The binder, an antibody Fv, covered a surface of the Bacillota 50S ribosomal protein L7ae formed by several helices and the neighbouring loops and strands, where charged side chains lay among tyrosines and a proline. Every structure and every effect on binding described here was predicted by computation, and none was measured.

Target sequence: MNSGALWMASKVANTLGLAKRAGFVLVGSKMMDGIRTRKLSAVILATDASERTKKVVNDKCRYYEIPCYEHLSMPELSSALGFSHIAAVGITDEGFAKLAAASIEMR

Starting heavy chain (HC) and light chain (LC) variable domains: VH: EVKLEESGGGLVQPGGSMKLSCVASGISFDTALISWVRQSPEKGLEWVAEIISDGNLVATHYAASVKGRFTISRDDSKSSVYLQMNNLRPEDTGIYYCTTRSEDEESRQYWGQGTSLTVSS VL: DIVLTQSPASLAVSLGQRATISCRASESLGNPNRVFLNWFQQRPGQPPKLLIYAASNLASGVPARFSGSGSGTDFSLNIHPMEEDDTAMYFCQQRFRYPRTFGGGTKLEIK

Here is the predicted structure of the unmutated complex.
């Protein structure tokens, strides 16, 4: 009988929403530039992103040594951030990135 | 194939300045990640600074202990990366290595032989 | 800063036996898909040489008797069988966060 668990949003999704409101989220070309300059503390890549998108993002994150987590579906990610049709998001702030990562790794 | 060669070390008094050079051959500077790492008996290996290039994008990162005192830069025409070190302290003493990795492969890293810096009265 | 604690500080191993070196991080160094932990070997008078990247992948040209394992905060470097040429200092390095940091090193020698 745990009604809170049934209706709670993902901790990762909530962390992303807070990070966005604080101004620590980058998407699209700004996210890619953030990877290439190593200004991002983490990237969250949707689990249902196309294989080409996953390859591009994972390859860049591996090369530039940006932690990259495949977590949340595209609908979940888009809903958490109030965007439409996003496949990935970058987190600039180390604190929010650590919080998101801890929530993902607890699973 | 890839070769890194540091130079410019020596003896310097506290508060002085020194510029280190790293000549890098066999790599493309257009997509290069080049770092300075120093080593001393007291502190072991310590990352100091790095410069990242990807086309038009250039970014630098510094260890807190050197930020504001050290500047990493590059000269593509000379295939070189530099570390300008100002307001030197005895704690900056060590062997300074430049290092890079293959732009398309994590399995290879290249290190120079190092150049020695001594900061002492 | 992420602190990497290596143990032991010094280790003597007989030829042909297994050497195990531990590296413990003060915080997690990534996820199961990508771990940002490297191992380096440094022979006397030489610069460090990459042995293992991403905790468990052999660097180019490194013999298969070297292996790495671990995730989260606990990592190990294994050498089996131990050979004379393996006498060196060994360092772990994390590149998960700035500043990049190294462990304090482990001196490995033949017993």
């Amino acid at each position: 009988m745990n009604s809170g668990a049934l209706w709670m949003a993902s901790k990762v999704a909530n962390t992303l929403g807070l990070a966005k409101r604080a101004g620590f989220v980058l998407v699209g070309s700004k996210m890619m530039d953030g990877i290439r300059t190593r200004k991002l503390s983490a990237v969250i890549l949707a689990t249902d992103a196309s294989e080409r998108t996953k390859k591009v993002v994972n390859d860049k994150c591996r090369y530039y040594e940006i932690p990259c987590y495949e977590h949340l579906s595209m609908p979940e990610l888009s809903s958490a951030l109030g965007f439409s049709h996003i496949a990935a998001v970058g987190i600039t702030d180390e604190g929010f990135a650590k919080l998101a990562a801890a929530s993902i790794e607890m699973r | 194939e890839v070769k890194l060669e540091e130079s410019g070390g020596g003896l310097v008094q506290p508060g002085g300045s020194m510029k280190l050079s790293c000549v890098a051959s066999g790599i493309s500077f257009d997509t290069a990640l080049i770092s300075w790492v120093r080593q001393s008996p007291e502190k072991g290996l310590e990352w100091v600074a790095e410069i990242i290039s990807d086309g038009n994008l250039v970014a630098t990162h510094y260890a807190a202990s050197v930020k504001g005192r050290f500047t990493i830069s590059r000269d593509d025409s000379k295939s070189s990366v530099y570390l300008q070190m100002n307001n030197l302290r005895p704690e900056d003493t060590g062997i300074y290595y430049c290092t890079t990795r293959s732009e398309d492969e994590e399995s290879r890293q290249y290190w120079g032989q190092g150049t020695s810096l001594t900061v002492s009265s | 800063d992420i602190v990497l604690t290596q143990s032991p500080a010094s280790l003597a191993v007989s030829l042909g036996q297994r050497a195990t070196i531990s590296c413990r991080a003060s915080e997690s160094l990534g996820n199961p898909n990508r771990v940002f932990l490297n191992w380096f070997q440094q022979r006397p008078g030489q610069p460090p040489k990459l042995l293992i990247y991403a905790a468990s992948n052999l660097a180019s040209g490194v013999p298969a008797r070297f292996s790495g394992s671990g995730s989260g905060t606990d990592f190990s470097l294994n050498i089996h069988p131990m050979e004379e040429d393996d006498t060196a200092m060994y360092f772990c390095q994390q590149r998960f966060r700035y500043p990049r940091t190294f462990g304090g090193g482990t001196k490995l020698e033949i017993k």

Residues are numbered sequentially along each chain rather than by an antibody scheme. At the outset, HC CDR-H2 lay against target R36, T37, R38 and Y64, and CDR-H3 against target R62 and Y63. LC CDR-L1 and CDR-L3 reached target R38, E65 to Y69, E94 and K98. Each round was built on and compared with the parent sequence, the best design up to that point.

Round 1 combined HC E103→Y with LC R95→D, and computed binding went down. HC E103 had rested against target Y63, while LC R95 had formed a salt bridge with target E65. The binder adopted a different pose, with HC Y103 against target L18 and F96 and LC D95 lacking a stable partner. An acid facing E65 may have been unfavourable, but the two substitutions were not separated. Neither was kept.

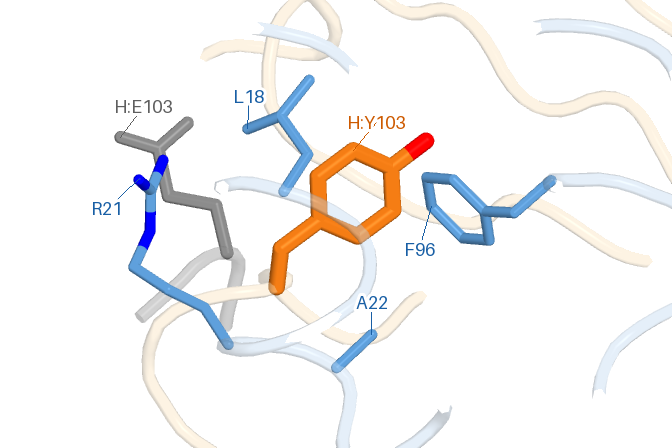
HC E103→Y near target L18 and F96, with the old binder overlaid on the new pose, the old side chain gray, the new one orange and target residues blue. Only one of the repeated predictions is pictured each time, with dashes for its possible hydrogen bonds; the description keeps to bonds found in a majority of the models.

In round 2, HC D54→K sent computed binding sharply down. The aspartate had made a salt bridge with target R36 and a hydrogen bond with target Y64. The lysine variant had no reliable pose, plausibly because a complementary charge pair had become two positive charges. The parent sequence was retained.

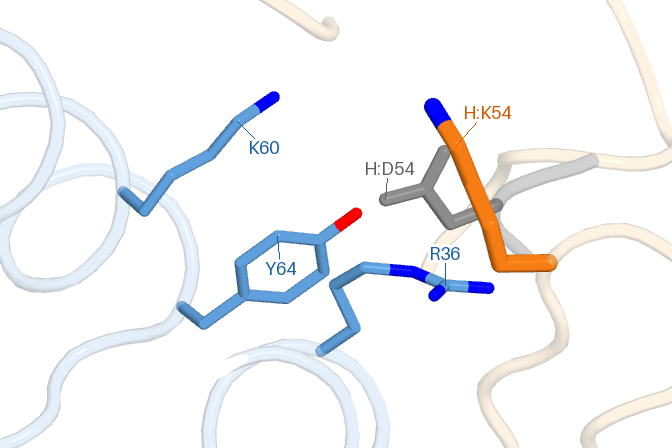
HC D54→K with target R36, K60 and Y64.

Round 3 introduced HC E103→K, and computed binding went up. Like the glutamate, the lysine lay against target Y63, and it added a hydrogen bond to that residue through backbone atoms. HC I52 also gained contact with target T37, and HC D54 a backbone hydrogen bond with target R36. No new salt bridge appeared, so the gain may have reflected a better seating of the HC loops. This variant became the parent sequence.

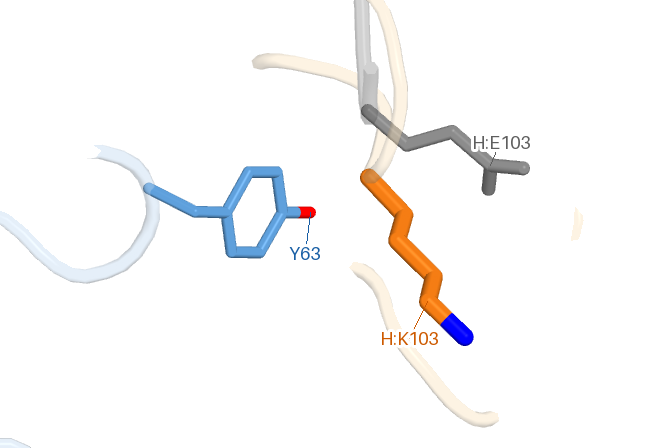
HC E103→K with target Y63.

With LC R97→K and LC Y98→I in round 4, computed binding fell. The lysine preserved the arginine's salt bridge with target E94 but sat near the like charge of target K98. The tyrosine had only grazed target R38 and E94, and the isoleucine made no lasting contact. Elsewhere, the salt bridge from LC E27 to target K98 and hydrogen bonds from HC D54 and HC H61 disappeared. The pair was discarded, with neither substitution's share established.

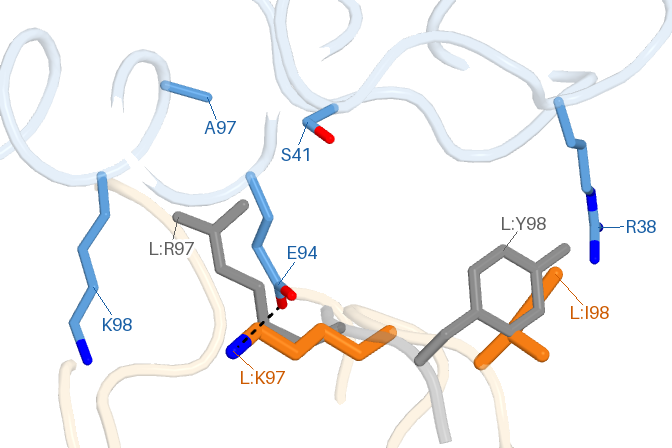
LC R97→K and LC Y98→I with target R38, E94 and K98.

Round 5 paired LC G30→S with LC R34→K, and computed binding dropped steeply. The glycine had only brushed target Y69 and E105, whereas the arginine had hydrogen-bonded to the backbone of target R62. No dependable pose was obtained, leaving open whether the missing glycine, the shorter basic side chain or both were responsible. Neither was carried forward.

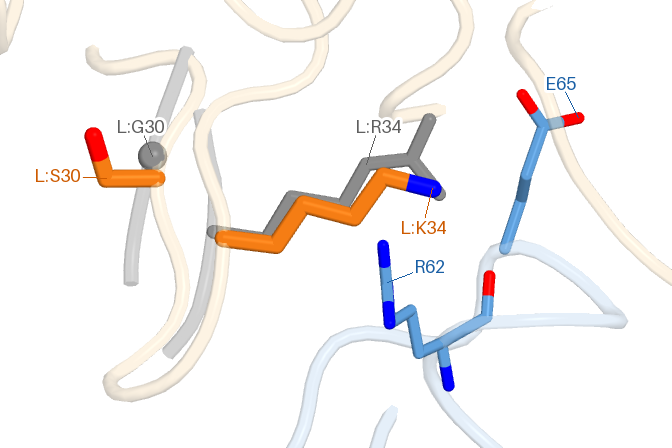
LC G30→S and LC R34→K with target R62 and E65, the variant overlaid on the earlier design's pose.

LC R34→F, in round 6, raised computed binding. The arginine's hydrogen bond to the target R62 backbone gave way to a phenyl ring nestled against target N58, C61, R62, P67 and C68. Covering this patch with a flat, nonpolar side chain apparently outweighed the loss of that bond and of the one between HC D54 and target R36 involving the backbone. The substitution entered the parent sequence.

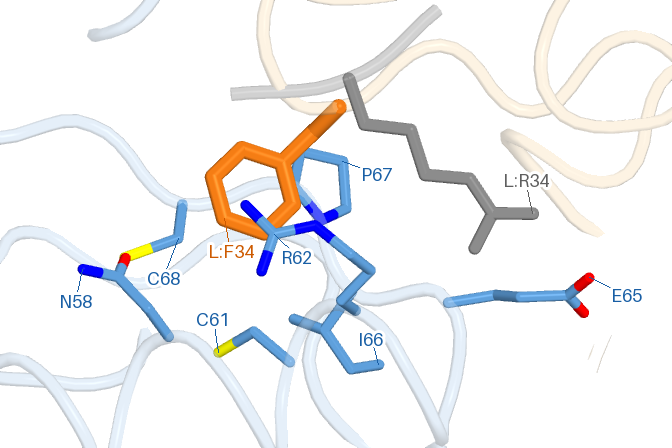
LC R34→F with target N58, C61, R62, P67 and C68.

Round 7 tested LC R95→K, which left computed binding essentially unchanged. The lysine reproduced the arginine's packing and salt bridge with target E65, as well as its proximity to the positive target R38. Either basic side chain therefore seemed adequate, and the parent sequence kept arginine.

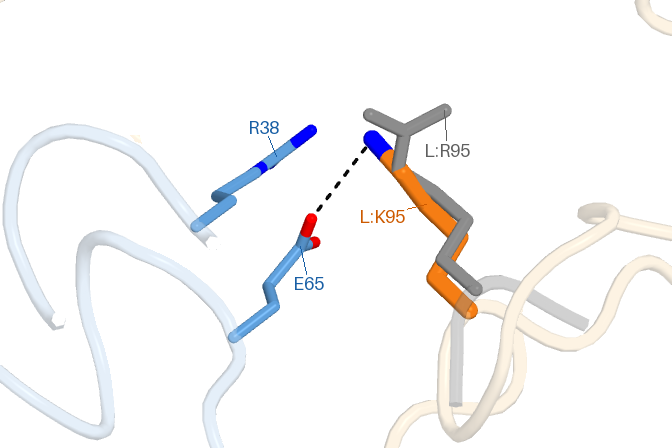
LC R95→K with target R38 and E65.

After HC L57→F in round 8, computed binding went down. The leucine had spanned target D33, R36 and T37, but the phenylalanine touched only R36. A branched aliphatic side chain probably followed this helical surface better than a rigid ring, and leucine was retained.

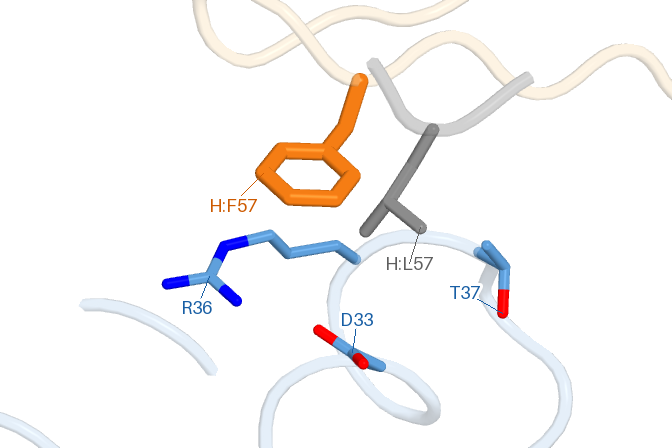
HC L57→F with target D33, R36 and T37.

In round 9, LC Y98→E produced no appreciable change in computed binding. The tyrosine's packing against target R38 was exchanged for a salt bridge with it, and LC R97 gained a hydrogen bond to the backbone of target S41. The cost of removing water from the new carboxylate may have offset these polar gains. The parent sequence stayed as it was.

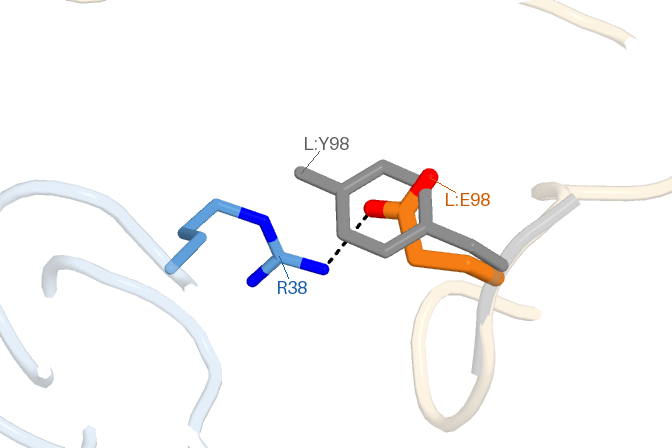
LC Y98→E with target R38.

Round 10 brought together HC A32→P and LC N31→Y, and computed binding rose. The alanine had lacked a stable contact, whereas the proline ring lay against target Y63. The asparagine had hydrogen-bonded to the target C68 backbone and touched target Y69; the tyrosine instead rested on target E105. LC S28 gained a hydrogen bond to E105 and HC E106 a salt bridge with target R62, although LC F34 lost contact with C68. Added coverage at both sites may have helped, but neither substitution could be credited alone. Both joined the parent sequence.

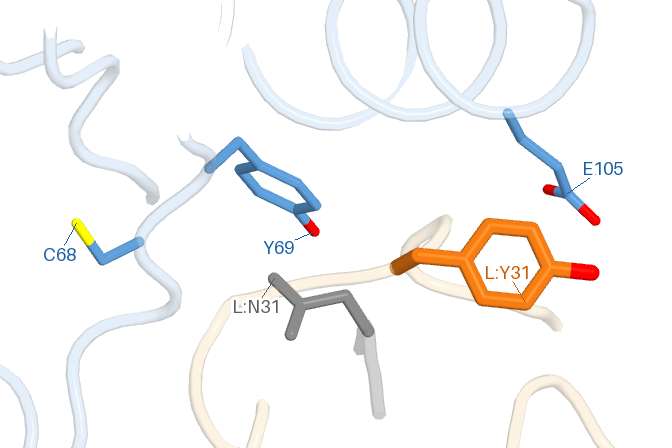
LC N31→Y with target C68, Y69 and E105.

LC P32→F followed in round 11 and lowered computed binding. The proline had fitted against target P67 and Y69, while the phenylalanine found no consistent partner. Despite some new contacts elsewhere, hydrogen bonds from LC S28 to target E105 and from LC N33 to target N58 were lost. This suggested that the proline had also shaped CDR-L1, and it was kept.

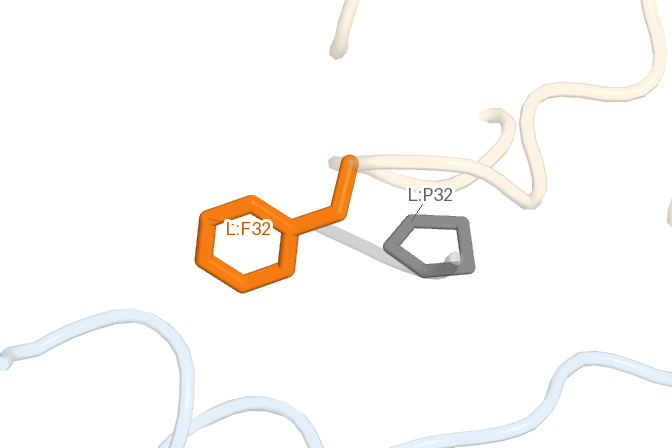
LC P32→F, with the old binder overlaid on the new pose and no target residue near enough to draw.

Round 12 introduced HC E50→P, and computed binding went down by a large margin. The glutamate had formed a salt bridge with target R38, and the variant could not be placed reliably. Proline removed the countercharge and may also have distorted the backbone at the base of CDR-H2. It was not adopted.

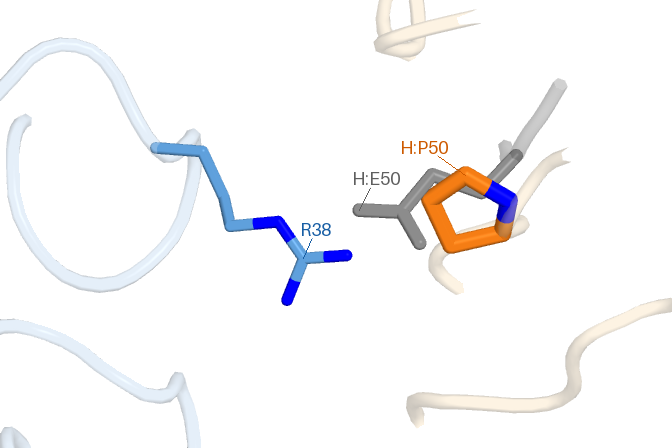
HC E50→P with target R38.

With LC R100→Y in round 13, computed binding held roughly level. The arginine had placed a like charge beside target R38, whereas the tyrosine packed against R38 and hydrogen-bonded to it. However, HC L33 and HC H61 no longer touched R38, and LC S28 lost its bond to target E105. These losses appeared to balance the gains, which included new CDR-H3 contacts with target Y63. The parent sequence was unchanged.

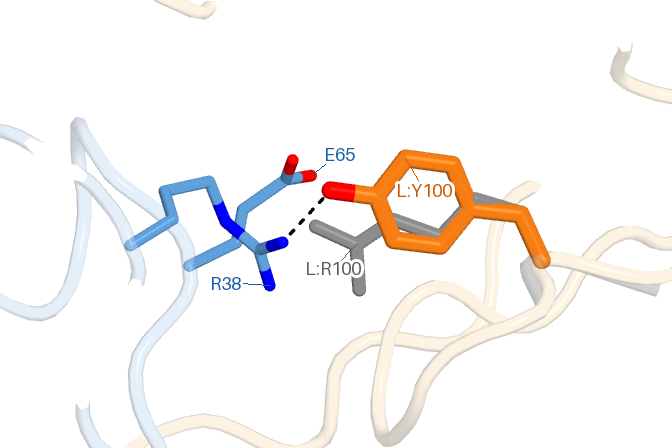
LC R100→Y with target R38 and E65.

In round 14, LC G30→E drove computed binding far down. The glycine had only skimmed target Y69 and E105, and the glutamate made no stable contact. Its neighbours shifted: LC Y31 moved from E105 to target P67, LC P32 left P67, and LC S28 lost its bond to E105. The effect thus seemed to act through the loop's shape, and the variant was set aside.

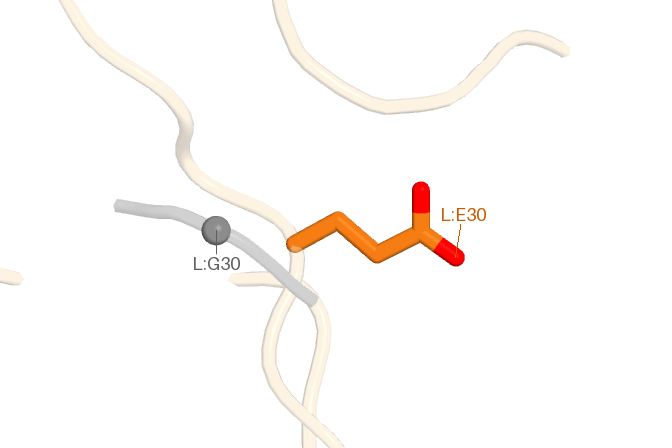
LC G30→E, with the old binder overlaid on the new pose and no target residue within drawing range.

Round 15 tested LC G30→N, and computed binding fell steeply. The asparagine only grazed target Y69. LC Y31 again left target E105, LC P32 left target P67, and LC N33 lost its backbone hydrogen bond with target C68. Because a neutral residue was also disruptive, the loop probably depended on glycine's small size or backbone freedom. Glycine remained.

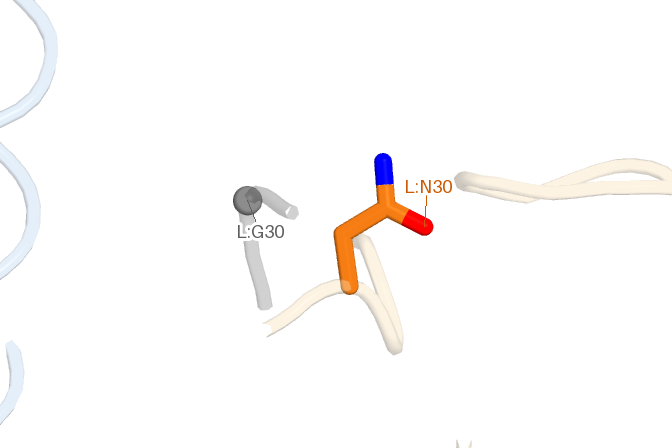
LC G30→N, with the old binder overlaid on the new pose and no target residue close enough to show.

LC N33→D, in round 16, caused a large decline in computed binding. The asparagine had hydrogen-bonded to target N58 and paired its backbone with that of target C68. The aspartate did neither and only brushed target R62, while HC E106 lost its salt bridge with R62. Although similar in shape, aspartate carries a charge and lacks the amide's hydrogen-bond donor, which may have unseated the loop. Asparagine was retained.

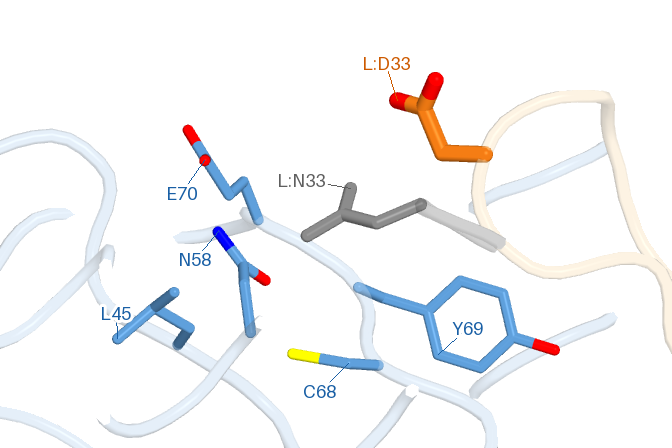
LC N33→D with target N58, C68 and Y69.

Round 17 combined HC D54→K with LC F34→H, and computed binding went sharply down. The lysine gave up the aspartate's salt bridge with target R36 and only just reached target Y64. The histidine kept the phenylalanine's contacts with target N58 and R62, added a hydrogen bond to N58, and touched target C61 and C68. Given round 2, the lysine was the likelier cause, and the histidine's own effect remained unknown. Neither was kept.

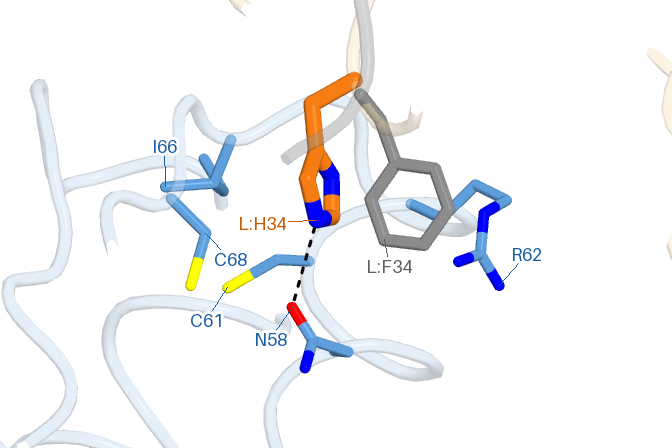
LC F34→H with target N58, C61, R62 and C68.

The best design overall came from round 10 and carried HC A32→P, HC E103→K, LC N31→Y and LC R34→F. Its computed binding was far above that of the starting design, and its interface was predicted with confidence, although HC K103 was no longer among the contacts.

Final sequences: VH: EVKLEESGGGLVQPGGSMKLSCVASGISFDTPLISWVRQSPEKGLEWVAEIISDGNLVATHYAASVKGRFTISRDDSKSSVYLQMNNLRPEDTGIYYCTTRSKDEESRQYWGQGTSLTVSS VL: DIVLTQSPASLAVSLGQRATISCRASESLGYPNFVFLNWFQQRPGQPPKLLIYAASNLASGVPARFSGSGSGTDFSLNIHPMEEDDTAMYFCQQRFRYPRTFGGGTKLEIK

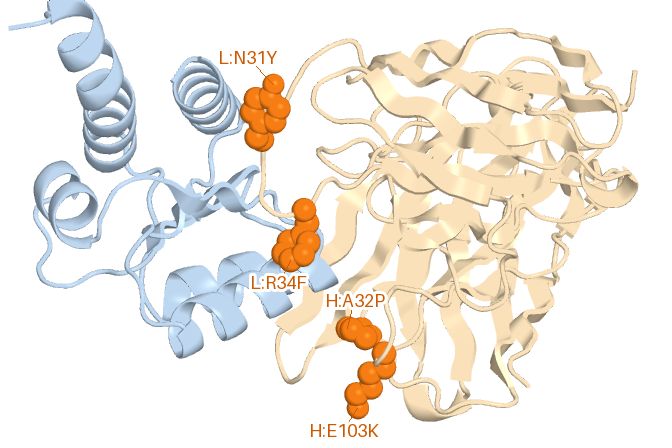
The whole final complex, with the target pale blue, the binder pale orange and side chains that differ from the start as orange spheres.

The predictions favored acidic partners for the target's exposed arginines: HC E50 for R38, HC D54 for R36 and, though it was never varied, HC E106 for R62. Target E65 was served equally by arginine or lysine at LC 95. Packing was favored from leucine at HC 57 along target D33, R36 and T37, and from phenylalanine at LC 34 against target N58 and R62. Lysine was the preferred residue at HC 103, and HC P32 on target Y63 and LC Y31 on target E105 were favored as a pair.

Along target P67 to Y69, the predictions favored a CDR-L1 that kept glycine at LC 30, proline at LC 32 and a neutral amide at LC 33. Extra polar bonds to target R38 from LC 98 or LC 100 brought no net computed gain. The changes to avoid were a positive charge at HC 54, proline at HC 50, phenylalanine at HC 57 or LC 32, an acid at LC 33, and a larger residue at LC 30.